The starting design is an antibody Fv, made of a VH and a VL chain, modelled against thioredoxin from Ligilactobacillus, a small redox protein.

Target sequence: MAVNLTAKNFETETQDGLVMVDFWADWCQPCKMLNPILEQLEDEFGNQIKFAKVDVEKQMELAEKFGIQNIPAQILFIDGQAKEKVTGYKPKAQFEKYLTKKIADYQAED

Starting design: VH: EVQLVQSGAEVKEPGSSVKVSCKASGGIFSDLFISWVRQAPGQGLEWMGVIIPRVGTTNYAQKFQGRVTITADESTTTVYMELSSLRSDDTALYYCARLEIKYDDSGNTGFFSDPWGQGTLVTVSS VL: AIRMTQSPSSLSASVGDRVTITCRASQSIESNLNWYQQKPGKAPKVLIYGASNLHSGVPSRFSGSGSGTDFTLTISRLQPEDFATYYCQQHILFTASFGGGTKVEIK

Computed backbone of the complex, before any changes:
Amino acid sequence: MAVNLTAKNFETETQDGLVMVDFWADWCQPCKMLNPILEQLEDEFGNQIKFAKVDVEKQMELAEKFGIQNIPAQILFIDGQAKEKVTGYKPKAQFEKYLTKKIADYQAED
Amino acid sequence: EVQLVQSGAEVKEPGSSVKVSCKASGGIFSDLFISWVRQAPGQGLEWMGVIIPRVGTTNYAQKFQGRVTITADESTTTVYMELSSLRSDDTALYYCARLEIKYDDSGNTGFFSDPWGQGTLVTVSS
Amino acid sequence: AIRMTQSPSSLSASVGDRVTITCRASQSIESNLNWYQQKPGKAPKVLIYGASNLHSGVPSRFSGSGSGTDFTLTISRLQPEDFATYYCQQHILFTASFGGGTKVEIK
């Protein structure tokens, strides 16, 4: 179950480990198409990666801070550091390859 | 189709406030995103801010932060823009416009204003 | 805030000319750029959204290009009804700003 992020809890929720942050809005049809994919990824990777969401309608300052110019968008945070930004609709397999590699890299460096 | 009808022209004293209305019809009000743009005589367009009625969130241009307030009244399907501490260089034609959202082939969002209201002339006496 | 620099501020052209107007953003805005046309006494109307997408009902002689910081509006064969002022606008999510405008006048 993804954590809802706000300006108040963002740093605390993202500062440690791997955190996948999804930037979304209710009117965003491609975001709605991604929801089941992100839920499946959380089921698959949730023990190794925290999943979190930012509602850009309510958290416009967070979206601006991280340079979100389009939605849907996802950013992986590693120990509080924003990594690659993914925008637009992507199939599940693409996310699986990306996250699998990032988990492996993170575990090797630890 | 969505239509936006604004309140009539106003003449104001420096230091006062003005509240311009923008009545929407032809859509579901809570789904309409309404922007405000002004244009001083002979000058260009100046973006002021936006309201998202569904969540009640507003965003204002930095120049107007602290002086502008945009509100919505669902019962009358009307958005209001209030500008306080008026001065002579606030004389302008004030527009409301619906913020439309489109998606490109990659699923990226595009935001633009269509349609526009007819404009409300606000004159601040000097 | 993202500043939009539009050039030229005005130009003179003849019917049938190819007209090019440019817009530069102070930082990358990807493809989040719109073009509006405004005639005297009228509200602006959108021509192009997302840098290159022609809005419904806009003649195909209008085209837009660019990404990042540099954008161009082109009118391939200027018509009498195209004499107007043109504005670029960046619009990223719920924040926007306009360029200074380009007045296209009859030569």
């Amino acid at each position: 179950m993804a954590v809802n992020l706000t300006a108040k809890n963002f740093e605390t929720e993202t500062q440690d480990g791997l955190v996948m942050v999804d930037f979304w809005a209710d009117w965003c049809q491609p975001c709605k198409m991604l929801n089941p994919i992100l839920e499946q990824l959380e089921d698959e990777f949730g023990n190794q990666i925290k999943f979190a969401k930012v509602d850009v309608e309510k958290q416009m300052e967070l979206a601006e801070k991280f340079g979100i110019q389009n939605i849907p968008a996802q950013i992986l945070f590693i120990d509080g550091q924003a990594k690659e930004k993914v925008t637009g609709y992507k199939p599940k397999a693409q996310f699986e390859k990306y996250l699998t590699k990032k988990i492996a890299d993170y575990q090797a460096e630890d | 189709e969505v239509q936006l009808v604004q309140s009539g022209a106003e003449v104001k004293e420096p230091g006062s406030s003005v509240k311009v209305s923008c009545k929407a019809s032809g859509g579901i009000f809570s789904d309409l995103f309404i922007s405000w743009v002004r244009q001083a005589p002979g000058q260009g367009l100046e973006w002021m801010g936006v309201i998202i009625p569904r969540v009640g969130t507003t965003n204002y241009a930095q120049k107007f932060q602290g002086r502008v307030t945009i509100t919505a009244d669902e019962s009358t399907t009307t958005v209001y823009m209030e500008l306080s501490s008026l001065r002579s260089d606030d004389t302008a034609l004030y527009y409301c416009a619906r913020l439309e959202i489109k998606y490109d082939d990659s699923g990226n969002t595009g935001f633009f204003s269509d349609p526009w209201g007819q404009g409300t002339l606000v004159t601040v006496s000097s | 805030a993202i500043r939009m620099t539009q050039s030229p501020s005005s130009l003179s052209a003849s019917v049938g000319d190819r007209v090019t107007i440019t817009c530069r953003a102070s930082q990358s805005i990807e493809s989040n750029l719109n073009w509006y046309q405004q005639k005297p006494g009228k509200a602006p109307k959108v021509l192009i959204y997302g840098a290159s997408n022609l809005h419904s009902g806009v003649p195909s002689r209008f085209s837009g290009s660019g990404s990042g910081t540099d954008f161009t509006l082109t009118i391939s064969r200027l018509q009498p009804e195209d004499f107007a002022t043109y504005y670029c606008q960046q619009h990223i999510l719920f924040t926007a700003s306009f360029g200074g405008g380009t007045k296209v006048e009859i030569k």

Numbering runs sequentially along each chain. Antibody residues are marked VH or VL, and unmarked residues belong to the target.

The Fv sits mostly on the target's loops. VH Phe33 of CDR-H1, several CDR-H3 side chains and VL Phe94 gather around Trp27. CDR-H2 covers Glu57, Lys58 and Met60, while CDR-L1 and CDR-L3 meet the stretch from Ile68 to Asn70.

All structures and binding effects described here come from computer prediction, with nothing measured at the bench. Each trial mutates the parent sequence, meaning the best design so far, and is compared with it.

What does VH S106I do in CDR-H3? Predicted binding is about the same, so the parent sequence stays. The serine only grazes Gly88 and Tyr89, and the isoleucine finds no stable partner. Nearby, VH Asn108 gains hydrogen bonds as VH Thr109 loses contacts, changes that may offset each other.

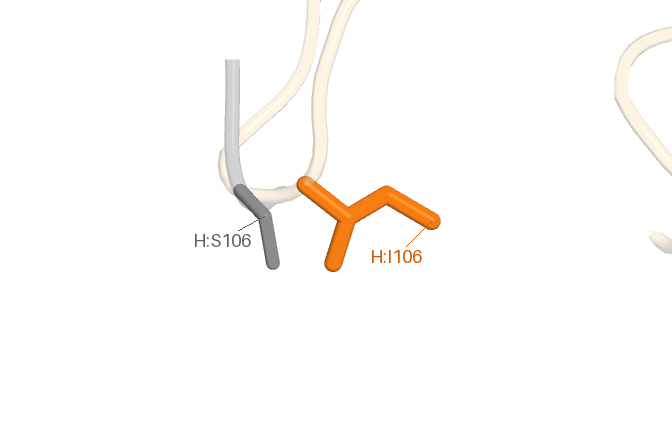
VH S106I is shown with no target residue near enough to draw; in the close-ups, old side chains are gray, new ones orange and target residues blue. In every panel, a dashed line is a polar contact in that particular model; the text counts only contacts that most of the models share.

How do VH I52L and VH N108L fare together? Predicted binding is weaker, and both are dropped. In the parent sequence, VH Ile52 of CDR-H2 rests against Glu57 and Met60, and VH Asn108 of CDR-H3 against Asn70. The mutant cannot be placed reliably on the target, so its contacts offer no explanation and neither mutation can be singled out.

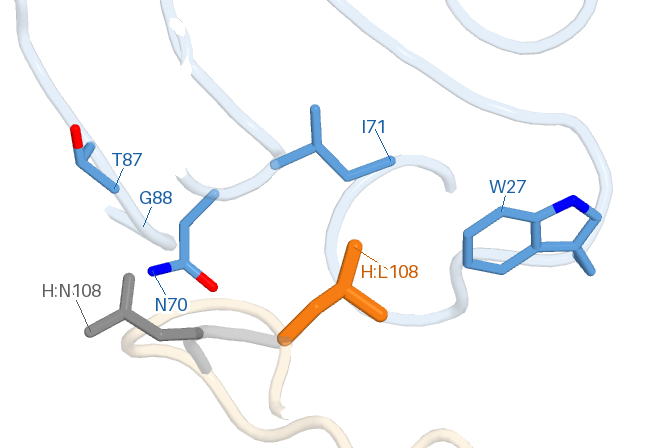
VH N108L is shown with Trp27, Asn70, Ile71, Thr87 and Gly88.

What follows from VH D105S in CDR-H3? Predicted binding holds level, and the parent sequence remains. Neither aspartate nor serine keeps a steady hold on the target, suggesting that this charge matters little. Elsewhere, VH Thr109 gains a hydrogen bond to the Ile71 backbone, and VH Arg54 loses its salt bridge to Glu57.

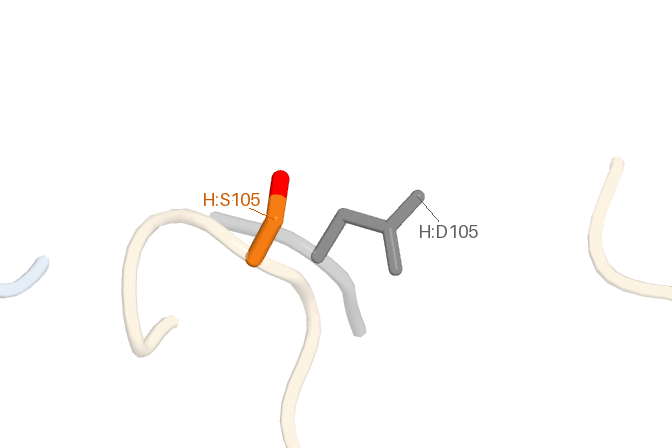
VH D105S is shown with no target residue in drawing range.

What about VL S28D in CDR-L1? There is no appreciable change in predicted binding, and the mutation is left behind. Both residues hydrogen-bond to Gln69 through their backbone, which probably explains why the side chain can vary. A new bond from VL Asn32 to Gln69 brings no evident benefit.

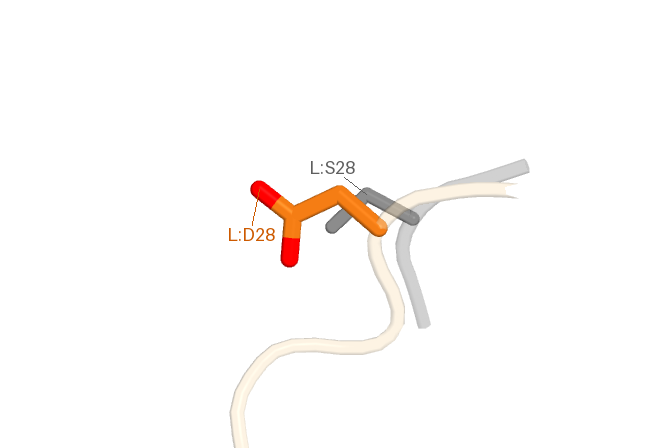
VL S28D is shown without target residues, as none is close enough.

How does the design respond to VH F33H in CDR-H1? Predicted binding is stronger, and the mutant becomes the parent sequence. The phenylalanine lies against Trp27, whereas the histidine hydrogen-bonds to Glu57. Histidine keeps a flat ring but adds polar nitrogens, which plausibly suits a spot between a tryptophan and a carboxylate.

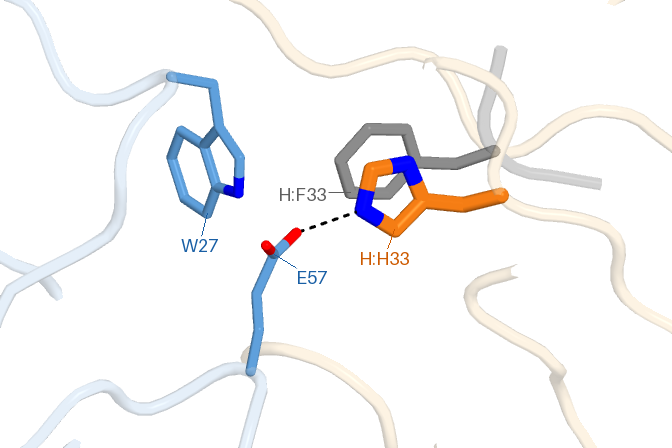
VH F33H is shown with Trp27 and Glu57.

What happens with VH T57R and VH Y103F? The pair gives a predicted gain, and both are carried forward. In CDR-H2, the threonine's hydrogen bond to the Glu57 backbone gives way to an arginine bond to the Lys58 backbone and a salt bridge with Glu61, while contact with Met60 persists. In CDR-H3, phenylalanine covers Trp27, Cys28 and Pro30 just as tyrosine does. The salt bridge is a plausible contributor, but the trial cannot divide the credit.

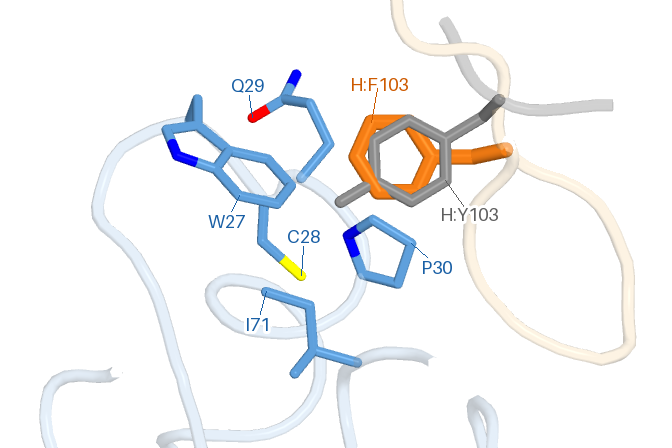
VH Y103F is shown with Trp27, Cys28, Gln29, Pro30 and Ile71.

What is the effect of VH I101Q with VL F94L? The result is a predicted loss, so neither is kept. Position 101 in CDR-H3 moves from Trp27 to Pro30, and position 94 in CDR-L3 leaves Val56, Glu57 and Met60 for Trp27. The whole Fv shifts, breaking the hydrogen bonds of VH His33 and VH Arg57. Either the added polarity or the missing ring could unsettle the fit.

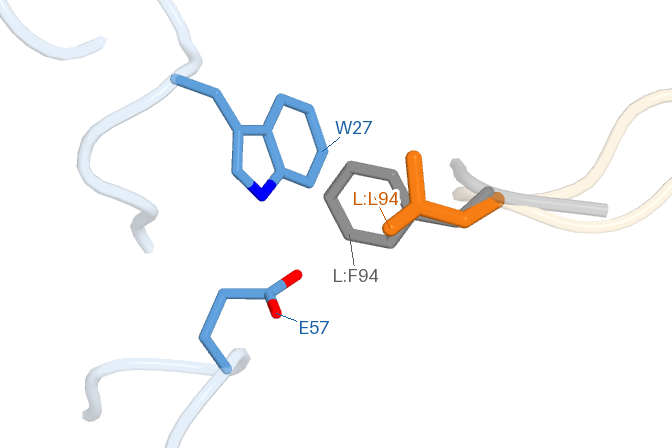
VL F94L is shown with Trp27 and Glu57, with the old binder laid onto the new pose.

Where does VL L93Y in CDR-L3 lead? Predicted binding is much weaker, and the parent sequence stands. The leucine nestles against Ile68, while the tyrosine touches Trp27 instead. The larger, more rigid side chain seems unable to reproduce that aliphatic fit.

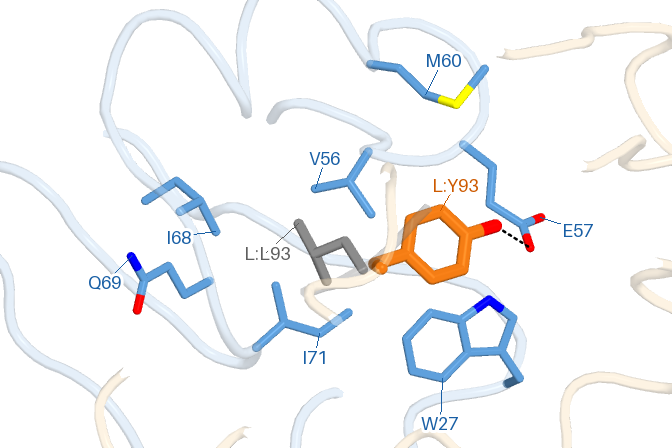
VL L93Y is shown with Trp27, Val56, Glu57, Met60, Ile68, Gln69 and Ile71.

What does VL I29H do in CDR-L1? It weakens predicted binding and is discarded. Both side chains merely brush Gln69, but the neighbours change: VL Ser28 loses its bond to Gln69 and VL Asn32 its bond to Asn70, although VL Glu30 gains one to Asn70. The isoleucine may work indirectly, supporting the loop's shape.

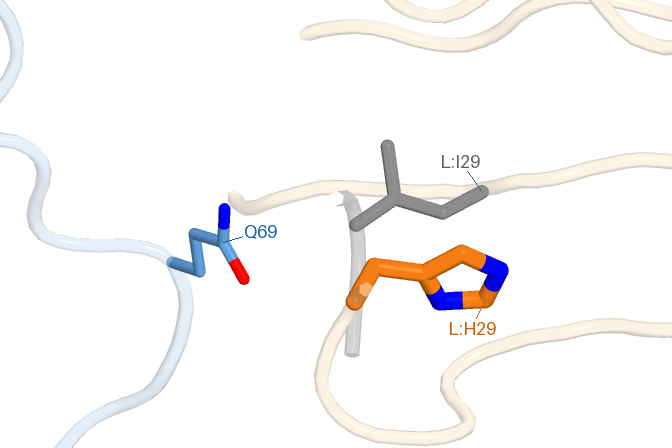
VL I29H is shown with Gln69.

How does VL E30N, in the same loop, fare? Predicted binding is stronger, making this the new parent sequence. The glutamate simply leans on Gln69, whereas the shorter, neutral asparagine hydrogen-bonds to it. An amide can both donate and accept hydrogen bonds, which likely makes it a good match for glutamine.

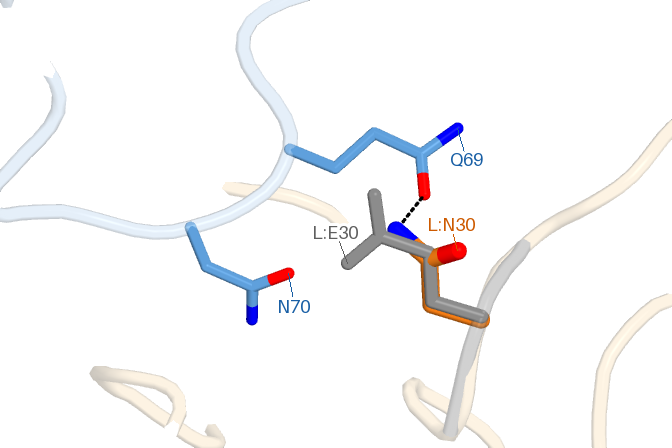
VL E30N is shown with Gln69 and Asn70.

What comes of VL I29Q? A large predicted loss follows, and the isoleucine stays. Position 29 again has only glancing contact with Gln69, but VL Asn30 loses its hydrogen bond to that residue. Both polar replacements thus disturb their neighbours' bonds, consistent with a hydrophobic side chain bracing CDR-L1.

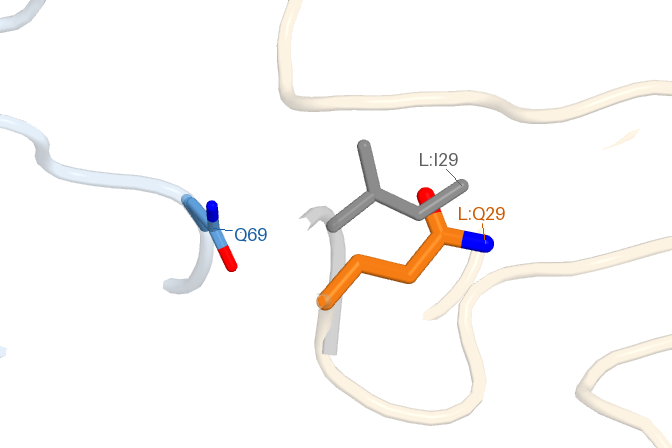
VL I29Q is shown with Gln69.

What happens when VH D105S is paired with VH S106G? Predicted binding is essentially unchanged, and neither is adopted. Before and after, position 105 skims Thr87, Gly88 and Tyr89, and position 106 skims Asn70 and Thr87, losing only a faint touch on Gly88. These CDR-H3 side chains appear to contribute little.

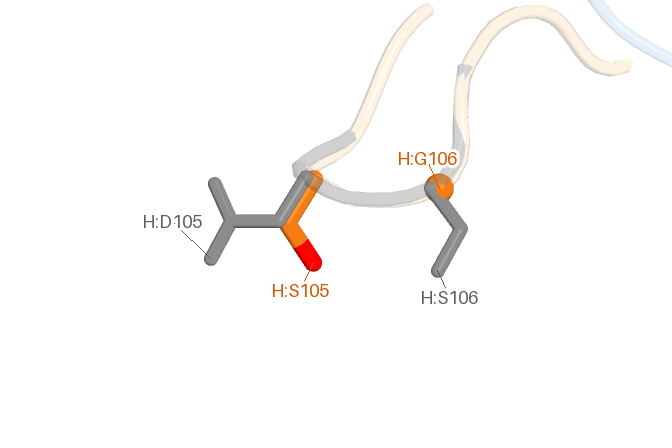
VH D105S and VH S106G are shown with no target residue near enough to include.

How do VH N108M and VL F94Y perform? Predicted binding is far weaker, so both are set aside. Methionine lies against Trp27, Asn70 and Ile71 but lacks the asparagine's hydrogen bonds with Ile71, and VL Asn32 lets go of Asn70. Tyrosine keeps the phenylalanine's packing and adds hydrogen bonds to Trp27 and Glu57. The lost bonds or an awkwardly enclosed hydroxyl could be responsible, and the added bonds do not rescue the pair.

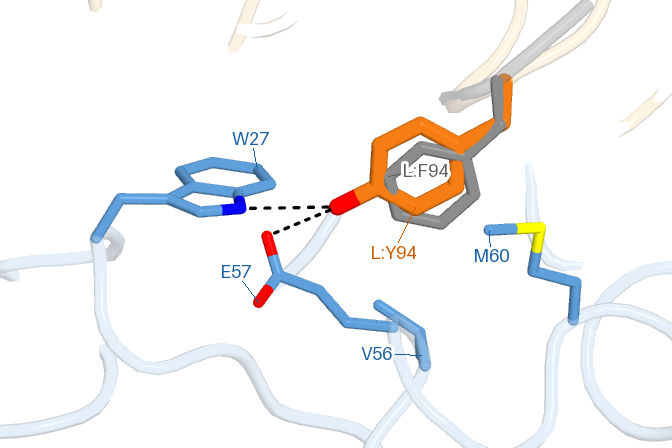
VL F94Y is shown with Trp27, Val56, Glu57 and Met60.

What about VH R57K together with VL F94L? This brings a large predicted loss, and the parent sequence is retained. Lysine keeps the positive charge and the Met60 contact, but forms neither the Glu61 salt bridge nor the bond to the Lys58 backbone. Leucine holds only Met60, giving up Val56 and Glu57. VH Ile52 and VH Val55 also lose contacts, so CDR-H2 seems to loosen, through either mutation or both.

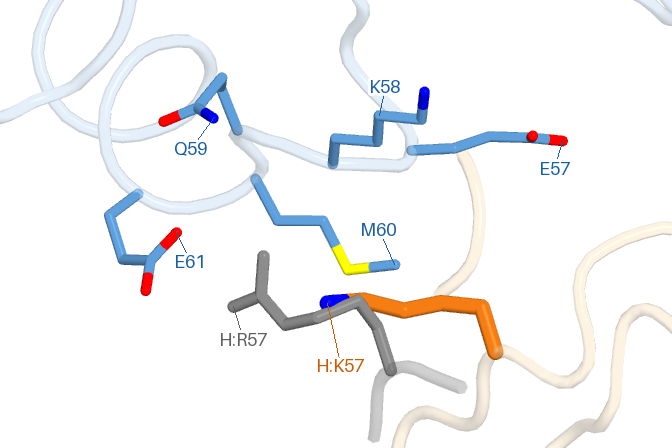
VH R57K is shown with Glu57, Lys58, Gln59, Met60 and Glu61.

What does VL F94I do alone? Predicted binding is much weaker, and the phenylalanine stays. Isoleucine reaches only Met60, and VH Ile52 and VH Val55 lose the same contacts as in the preceding trial, even with VH Arg57 present. The broad ring probably fills the space beside Val56, Glu57 and Met60 and helps seat CDR-H2, so hydrophobicity alone appears insufficient.

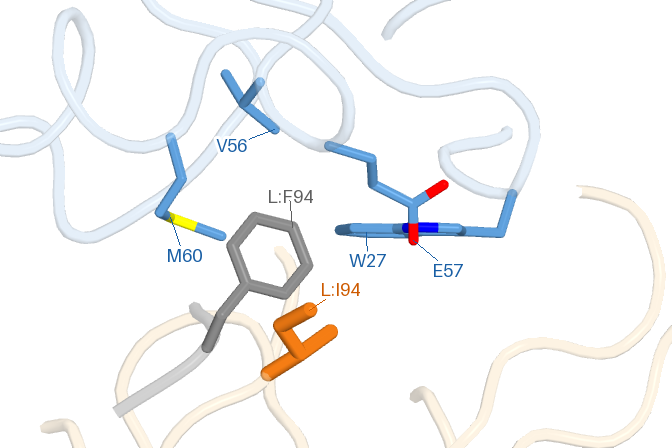
VL F94I is shown with Trp27, Val56, Glu57 and Met60.

How does the design respond to VH D105N with VL L93S? The predicted loss is large, and neither is carried forward. In the parent sequence, VH Asp105 is on the fringe near Thr87 to Tyr89, while VL Leu93 sits against Ile68. The mutant has no trustworthy placement from which to read contacts. Since position 105 tolerates serine, removing the leucine is the likelier cause, though this trial does not isolate it.

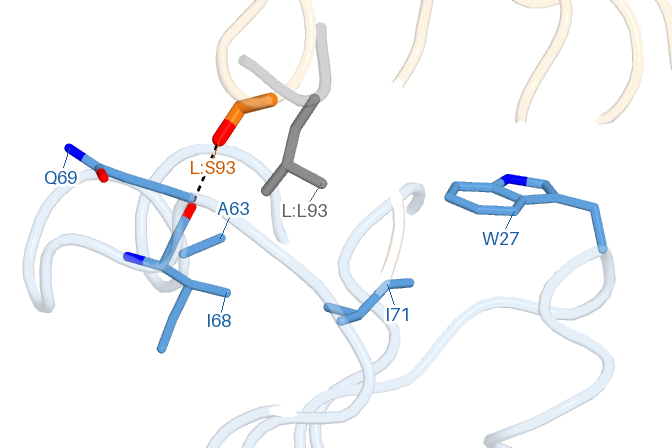
VL L93S is shown with Trp27, Ala63, Ile68, Gln69 and Ile71.

What follows from VH I52L with VH G110K? Predicted binding is stronger, and both mutations are kept. Leucine packs against Glu57 and Met60 as isoleucine does. In CDR-H3, the glycine has no lasting contact and the lysine only grazes Asn70, but VH Asn108 now meets Thr87 and VH Thr109 forms a backbone-to-backbone hydrogen bond with Ile71. Replacing a flexible glycine may settle the loop, though the credit cannot be assigned. The result also hints that VH N108L drove the earlier predicted loss with VH I52L, albeit in a different parent sequence.

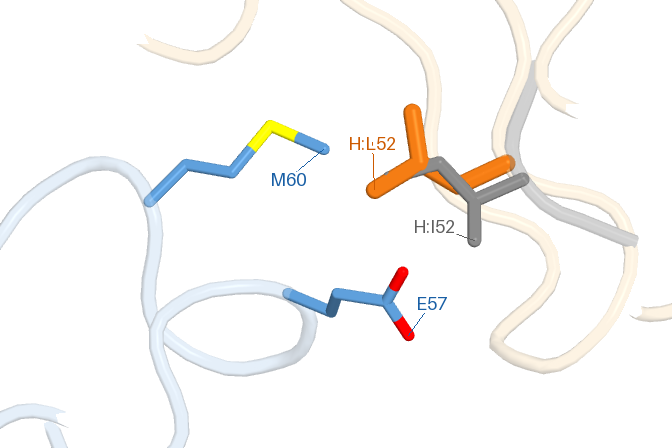
VH I52L is shown with Glu57 and Met60.

This design is the best overall, with a confidently modelled interface and predicted binding far stronger than at the start. It carries VH F33H, I52L, T57R, Y103F and G110K, plus VL E30N.

Final design: VH: EVQLVQSGAEVKEPGSSVKVSCKASGGIFSDLHISWVRQAPGQGLEWMGVILPRVGRTNYAQKFQGRVTITADESTTTVYMELSSLRSDDTALYYCARLEIKFDDSGNTKFFSDPWGQGTLVTVSS VL: AIRMTQSPSSLSASVGDRVTITCRASQSINSNLNWYQQKPGKAPKVLIYGASNLHSGVPSRFSGSGSGTDFTLTISRLQPEDFATYYCQQHILFTASFGGGTKVEIK

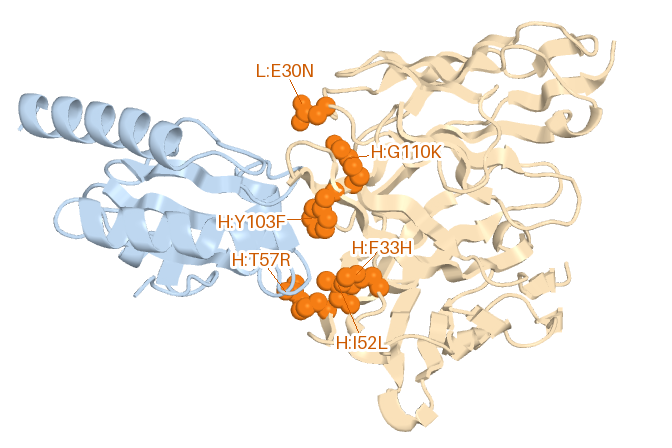
The whole final complex is shown with the target in pale blue, the binder in pale orange and the side chains that differ from the start as orange spheres.

Against this target, the predictions favor a hydrophobic core with well-placed polar partners around it. Trp27 is enclosed by VH Ile101, VH Phe103, VH Thr109 and VH Phe111. VL Phe94 spans Trp27, Val56, Glu57 and Met60, with leucine or isoleucine at VH 52 alongside, and VL Leu93 fits Ile68. Around this core, the favored design pairs VH His33 with Glu57, VH Arg57 with Glu61 and the Lys58 backbone, and VL Asn30 with Gln69. Small polar side chains at VH 108 and 109 engage the loops at Ile71 and Gly88.

The predictions argue against isoleucine at VL 94, tyrosine at VL 93 and polar residues at VL 29. Leucine or tyrosine at VL 94, serine at VL 93, lysine at VH 57, glutamine at VH 101 and hydrophobic residues at VH 108 also warrant caution, although each is seen only in a pair. VH 105, VH 106 and VL 28 look more tolerant, but show no predicted gain.